Nanobody replacements at a helix-and-strand site on an S16 family serine protease

This site on an S16 family serine protease from Gammaproteobacteria mixes nonpolar side chains with polar backbone groups and charges of both signs. A binder must cover the nonpolar surface without burying polar groups that have no partner. All structures and binding effects described here are computed, and none has been measured.

Target sequence: MLDKRPLAALIANCSTLLGKPMQESMVVLGSMTLGGVLHPVQDLAGSMQVALEAGATKILIPMASATDIPTVPAETFTKFQVSFYSDPVDAVYKALGVS

Starting nanobody (VHH, 119 residues): QVQLVESGGGLVQAGGSLRLSCAASGITSSIFRIGWYRQAPGKERELVAGIFIVVNAGYYADSVKGRFTISRDNAKNTVYLQMNSLKPEDTAVYYCAAQLRFDPDHDYWGQGTQVTVSS

Numbering runs sequentially along each chain rather than by an antibody scheme. Every replacement is in the binder, and each design is built from and compared with the current lead, initially the starting nanobody.

Design 1. F52M and V54I alter CDR2, where F52 lies against target I69, F77, V82 and F84, and V54 touches target F84. Predicted binding is greatly reduced, and the lead stands. No reliable complex emerges. Flexible methionine may fill the ring's space poorly, though the two effects cannot be separated.

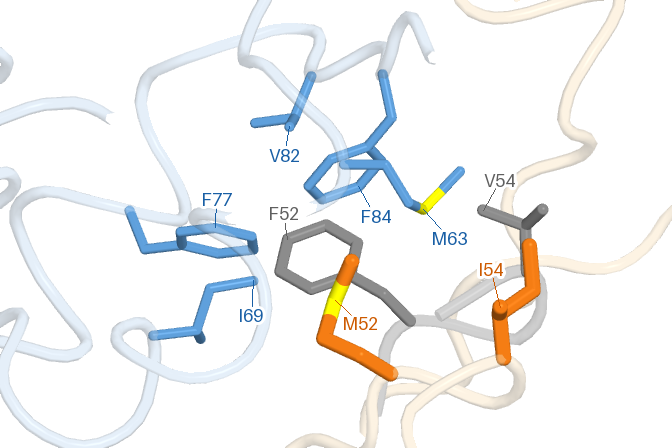
F52M and V54I beside target I69, F77, V82 and F84, with old side chains gray, new ones orange and target residues blue. These views use one predicted model apiece and draw its polar contacts as dashes; the description keeps to bonds found in a majority of the models.

Design 2. R33K, V55Q and P104I span all three CDRs. R33 hydrogen-bonds to the backbone of target F77 and F80, V55 touches target A66 and F84, and P104 meets target Q81. The combination is predicted to be severely damaging and is dropped. Its placement is uncertain. Lysine keeps the charge but may not bridge two backbone groups as arginine does.

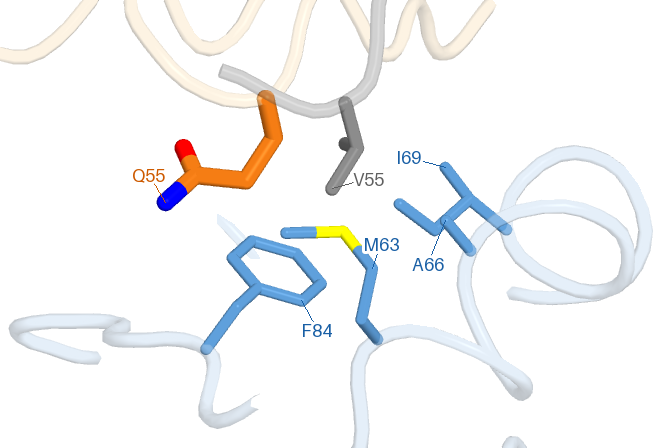
V55Q with target M63, A66, I69 and F84.

Design 3. R33S shortens the CDR1 arginine, while G58D and Y59F change CDR2. G58 only grazes target I69 and P70, and Y59 rests on target I69, A74 and F77. This is a far poorer predicted binder, with no dependable pose. Serine is probably too short to reach the arginine's backbone partners. The lead is retained.

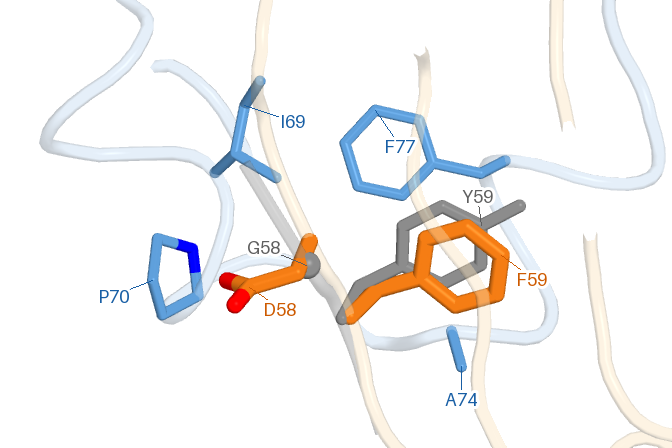
Y59F and G58D, overlaid on the lead's pose, with target I69, P70, A74 and F77.

Design 4. R33D reverses the charge facing the target backbone, V54L enlarges the residue on target F84, and A57I enlarges a CDR2 contact with target I69. Predicted binding is sharply reduced, so none is kept. The binder finds no clear position. Aspartate cannot donate arginine's hydrogen bonds, which may contribute.

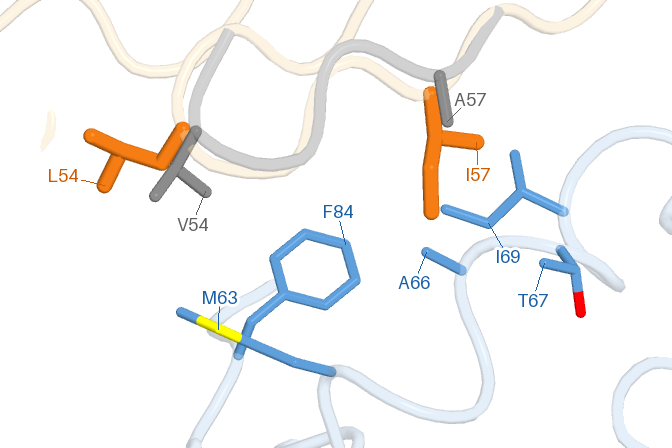
A57I and V54L, overlaid on the lead's pose, with target M63, A66, I69 and F84.

Design 5. V55I, G58L and Y59E replace the CDR2 residues near target A66 and F84, I69 and P70, and I69, A74 and F77, respectively. Together they are predicted to be highly damaging and are discarded. No trustworthy contacts can be read, but a carboxylate plausibly suits the tyrosine's nonpolar surroundings badly.

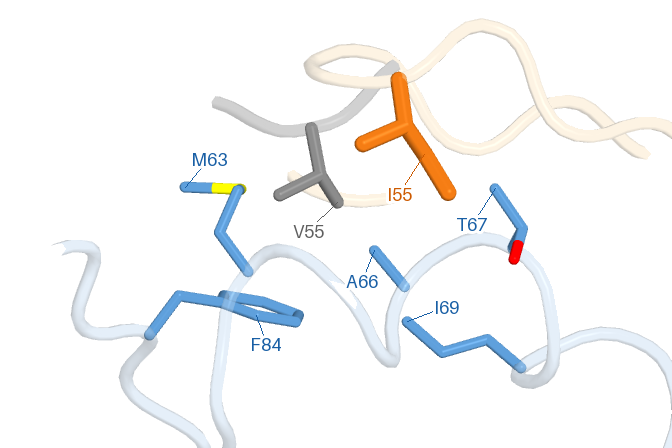
V55I with target M63, A66, T67, I69 and F84.

Design 6. A57Y, G58L and Y59W enlarge three consecutive residues that all touch or graze target I69. The result is a much poorer predicted binder, and the lead holds. The complex is ill defined, perhaps because so much added bulk crowds the target helix.

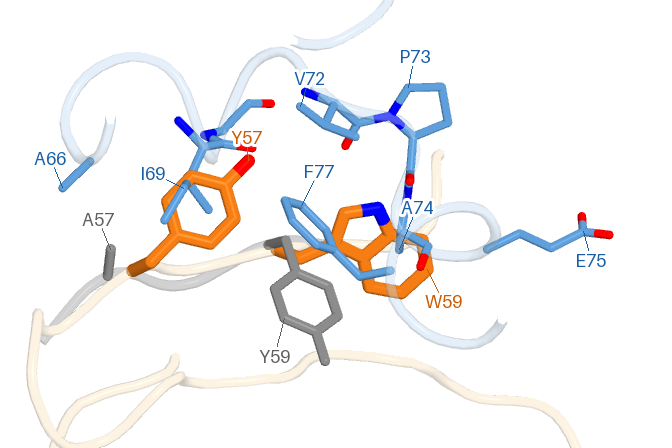
Y59W and A57Y, overlaid on the lead's pose, with target A66, I69, P70, A74 and F77.

Design 7. R33S removes the side chain bonded to target F77 and F80, and V55I adds one carbon beside target A66 and F84. Predicted binding is strongly reduced, and the pair is set aside. The pose is unresolved. Losing arginine is the more drastic chemical change, but neither replacement is tested alone.

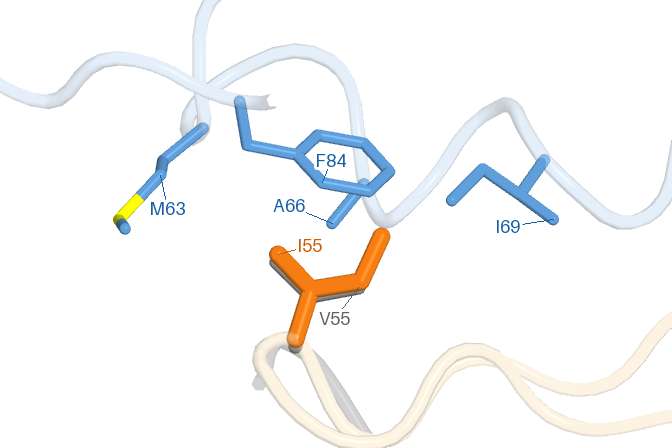
V55I, overlaid on the lead's pose, with target M63, A66, I69 and F84.

Design 8. N56G changes a CDR2 residue with no consistent target contact, and A57L lengthens its neighbor on target I69. The pair is predicted to be very damaging, leaving the lead in place. Without a credible pose the cause is unclear, though glycine could loosen the loop.

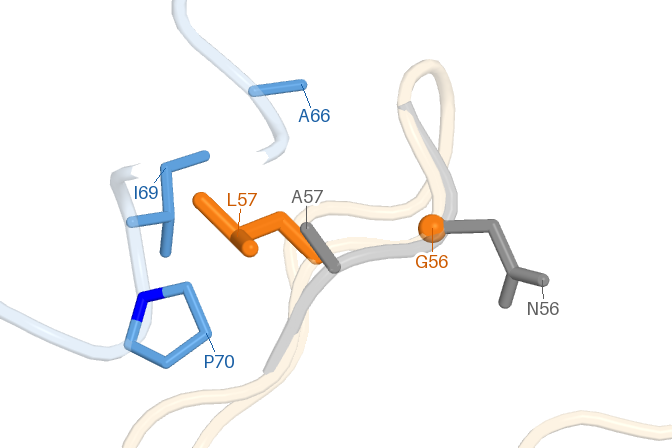
A57L and N56G, overlaid on the lead's pose, with target A66, I69 and P70.

Design 9. R33K and Y59N replace both residues that flank F52 in contacting target F77, one through backbone hydrogen bonds and one through packing. This is a far poorer predicted binder and is not adopted. Its orientation is unsettled, possibly because both holds on F77 weaken at once.

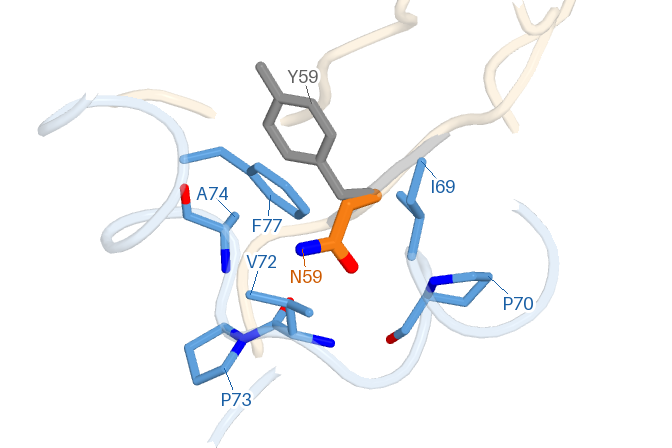
Y59N, overlaid on the lead's pose, with target I69, P70, A74 and F77.

Design 10. F32L changes the CDR1 ring on target V82 and F84. R33W replaces the partner of the target backbone, and Y59W enlarges the ring on target I69, A74 and F77. Predicted binding is again greatly reduced, and the lead stays. No convincing complex forms, and two rigid indoles may be hard to accommodate.

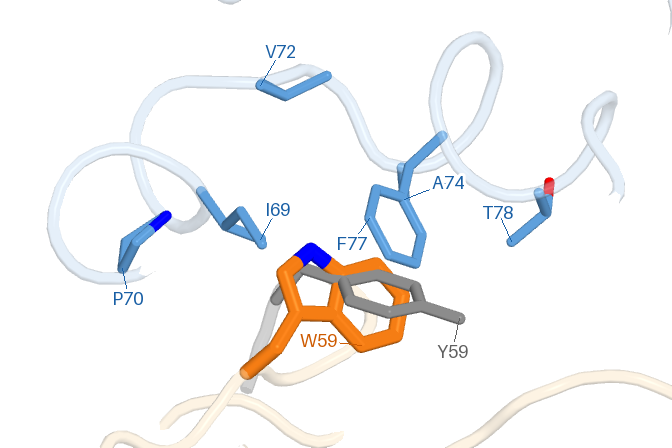
Y59W with target I69, P70, A74, F77 and T78.

Design 11. F52I and Y59L remove the two rings touching target I69 and F77, while V54F adds one by target F84. The set is predicted to be severely damaging and is abandoned. Docking is uncertain. Branched side chains may match the surface less well than the flat rings they replace.

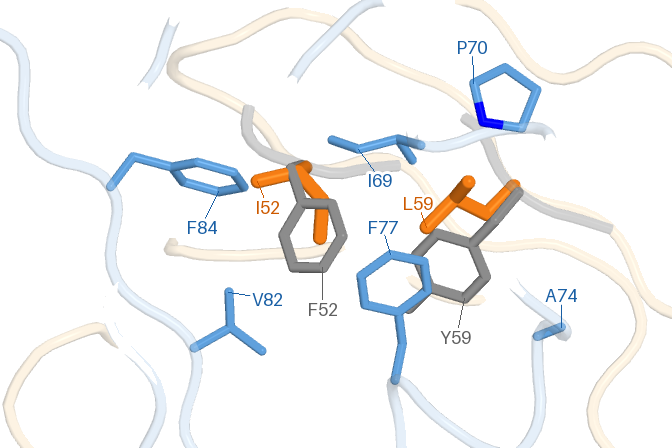
Y59L and F52I, overlaid on the lead's pose, with target I69, A74, F77, V82 and F84.

Design 12. F32I and F52V shrink both phenylalanines lying on target V82 and F84. A much poorer predicted binder results, so the lead persists. No pose is well supported. Valine may leave too much of the patch under F52 uncovered.

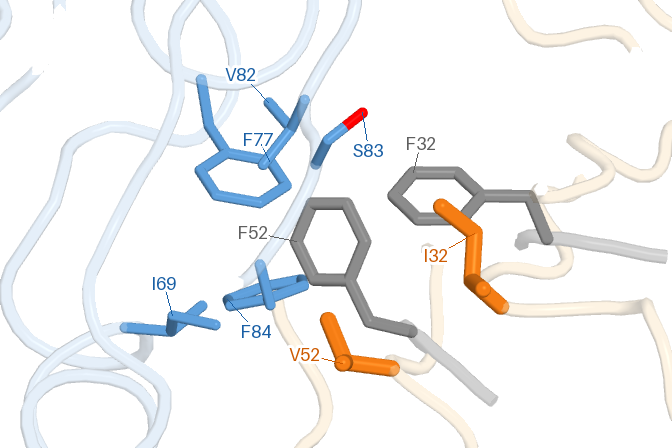
F52V and F32I with target I69, F77, V82, S83 and F84.

Design 13. F52L changes the ring spanning target I69, F77, V82 and F84. G58W adds bulk near target I69 and P70, and P104G replaces the CDR3 proline on target Q81. Predicted binding is heavily reduced, and all are dropped. The binder has no settled position, and lost packing, crowding or loop flexibility could each be responsible.

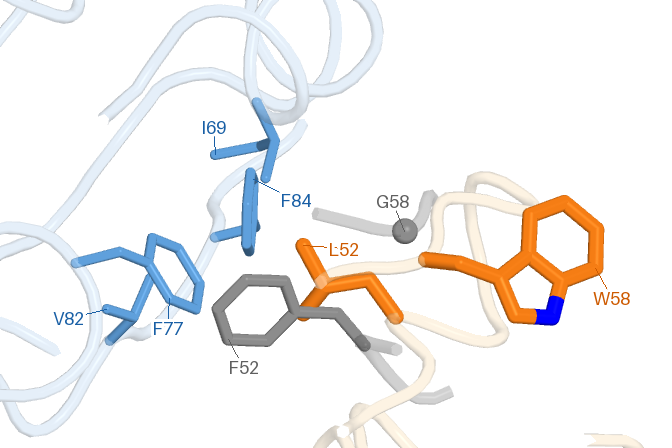
F52L and G58W with target I69, F77, V82 and F84.

Design 14. F32N and V54E put polar groups where F32 touches target V82 and F84 and V54 touches target F84. The pair is predicted to be highly advantageous and becomes the current lead. N32 hydrogen-bonds to the backbone of target V82. E54 forms a salt bridge with target K94 and lies against M63, although the like charge of D90 is close. Binder framework L47 gains target T78, while A57 and Y59 lose their packing on target I69. Specific polar pairings probably fix the binder's position better than the nonpolar residues tried here, but the credit cannot be divided.

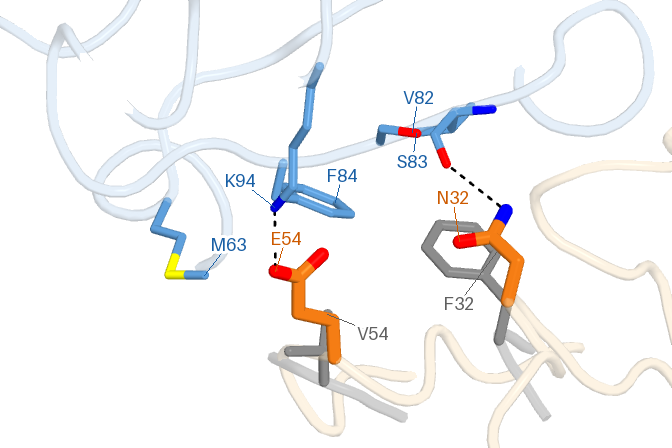
V54E and F32N with target M63, V82, S83, F84 and K94.

Design 15. A57P replaces an alanine that now only brushes target I69, and Y59H changes the ring on target A74 and F77. The pair is predicted to be tolerated, with no clear gain, so design 14 remains the lead. P57 packs against target I69 and P70, and H59 keeps the tyrosine's contacts. R33 loses both backbone hydrogen bonds, and L47 loses target T78. The gains and losses may roughly cancel.

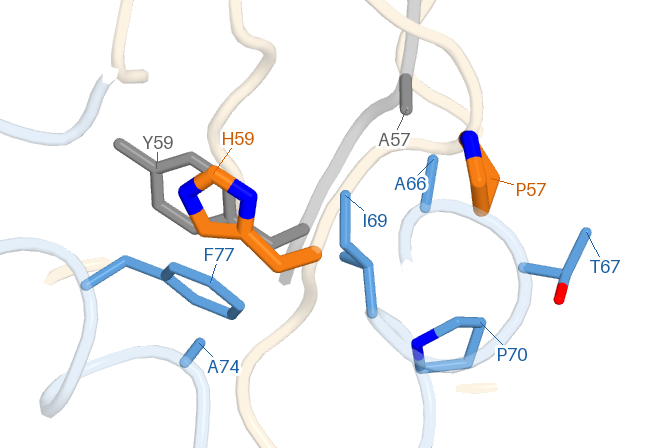
Y59H and A57P with target I69, P70, A74 and F77.

Design 16. V55I extends the residue on target A66 and F84. In CDR3, Q99R replaces a glutamine that grazes target Q81, and D103E lengthens a residue with no stable contact. Predicted binding is improved, and all three pass into the current lead. I55 covers target M63 and F84, while E54 leaves M63. R99 packs against target Q81, the backbone of binder L100 gains a hydrogen bond to Q81, and E103 still has no steady partner. A closer fit around Q81 may explain the gain. V55I also appears in designs 5 and 7, so its own contribution is uncertain.

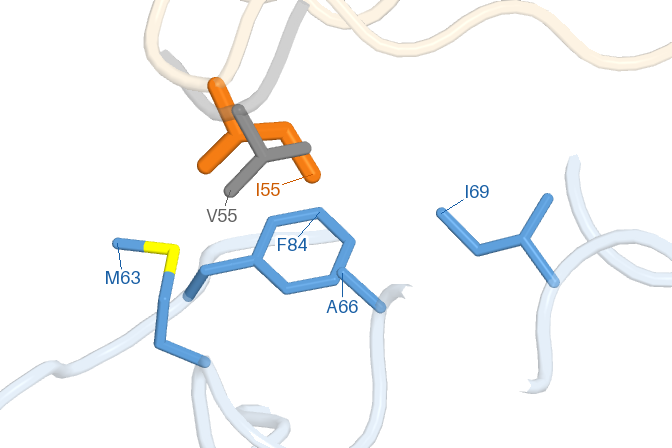
V55I with target M63, A66, I69 and F84.

Design 17. A57L enlarges the alanine skimming target I69. R101Y replaces a CDR3 residue whose backbone hydrogen-bonds to target Q81, and P104A replaces the proline on target K58 and Q81. This is a poorer predicted binder, and the lead is kept. L57 packs on target I69, but Y101 only brushes target Q81 and S83, and A104 shifts to target T57 and K58. Binder R99 trades Q81 for hydrogen bonds to the backbone of target T78 and F80. Binder Y37 gains T78, and E54 is no longer close to target D90. The loosened hold on Q81 probably outweighs these gains.

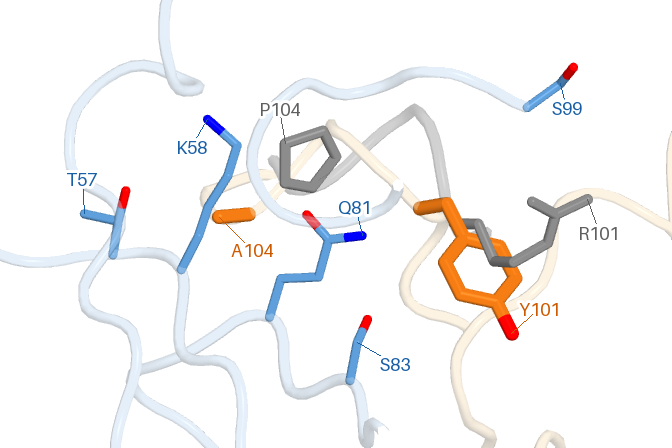
P104A and R101Y with target T57, K58, Q81, S83 and S99.

The best design overall is design 16, carrying F32N, V54E, V55I, Q99R and D103E. It is a far better predicted binder than the start, with a confidently modelled interface.

Final sequence: QVQLVESGGGLVQAGGSLRLSCAASGITSSINRIGWYRQAPGKERELVAGIFIEINAGYYADSVKGRFTISRDNAKNTVYLQMNSLKPEDTAVYYCAARLRFEPDHDYWGQGTQVTVSS

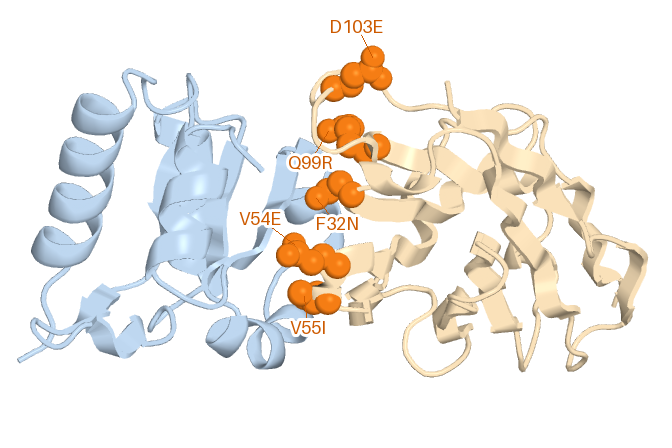
The final complex, with the target pale blue, the binder pale orange and side chains that differ from the start as orange spheres.

The predictions favor a nonpolar center surrounded by polar pairings. Binder F52 covers target I69, F77, V82 and F84, supported by I55 on M63 and F84, L47 on A74, E75 and T78, and a tyrosine or histidine ring at 59 on A74 and F77. Around this center, they favor asparagine at binder position 32 for the V82 backbone, arginine at 33 for the F77 and F80 backbone, and glutamate at 54 for K94. Target Q81 is held by binder R99, P104 and the backbones of L100 and R101.

The predictions disfavor designs that replace F52 or R33, put bulky residues at binder positions 57 and 58, use other nonpolar side chains at 32 or 54, or pull CDR3 away from target Q81. Because every design combines replacements, these preferences remain inferences about individual positions.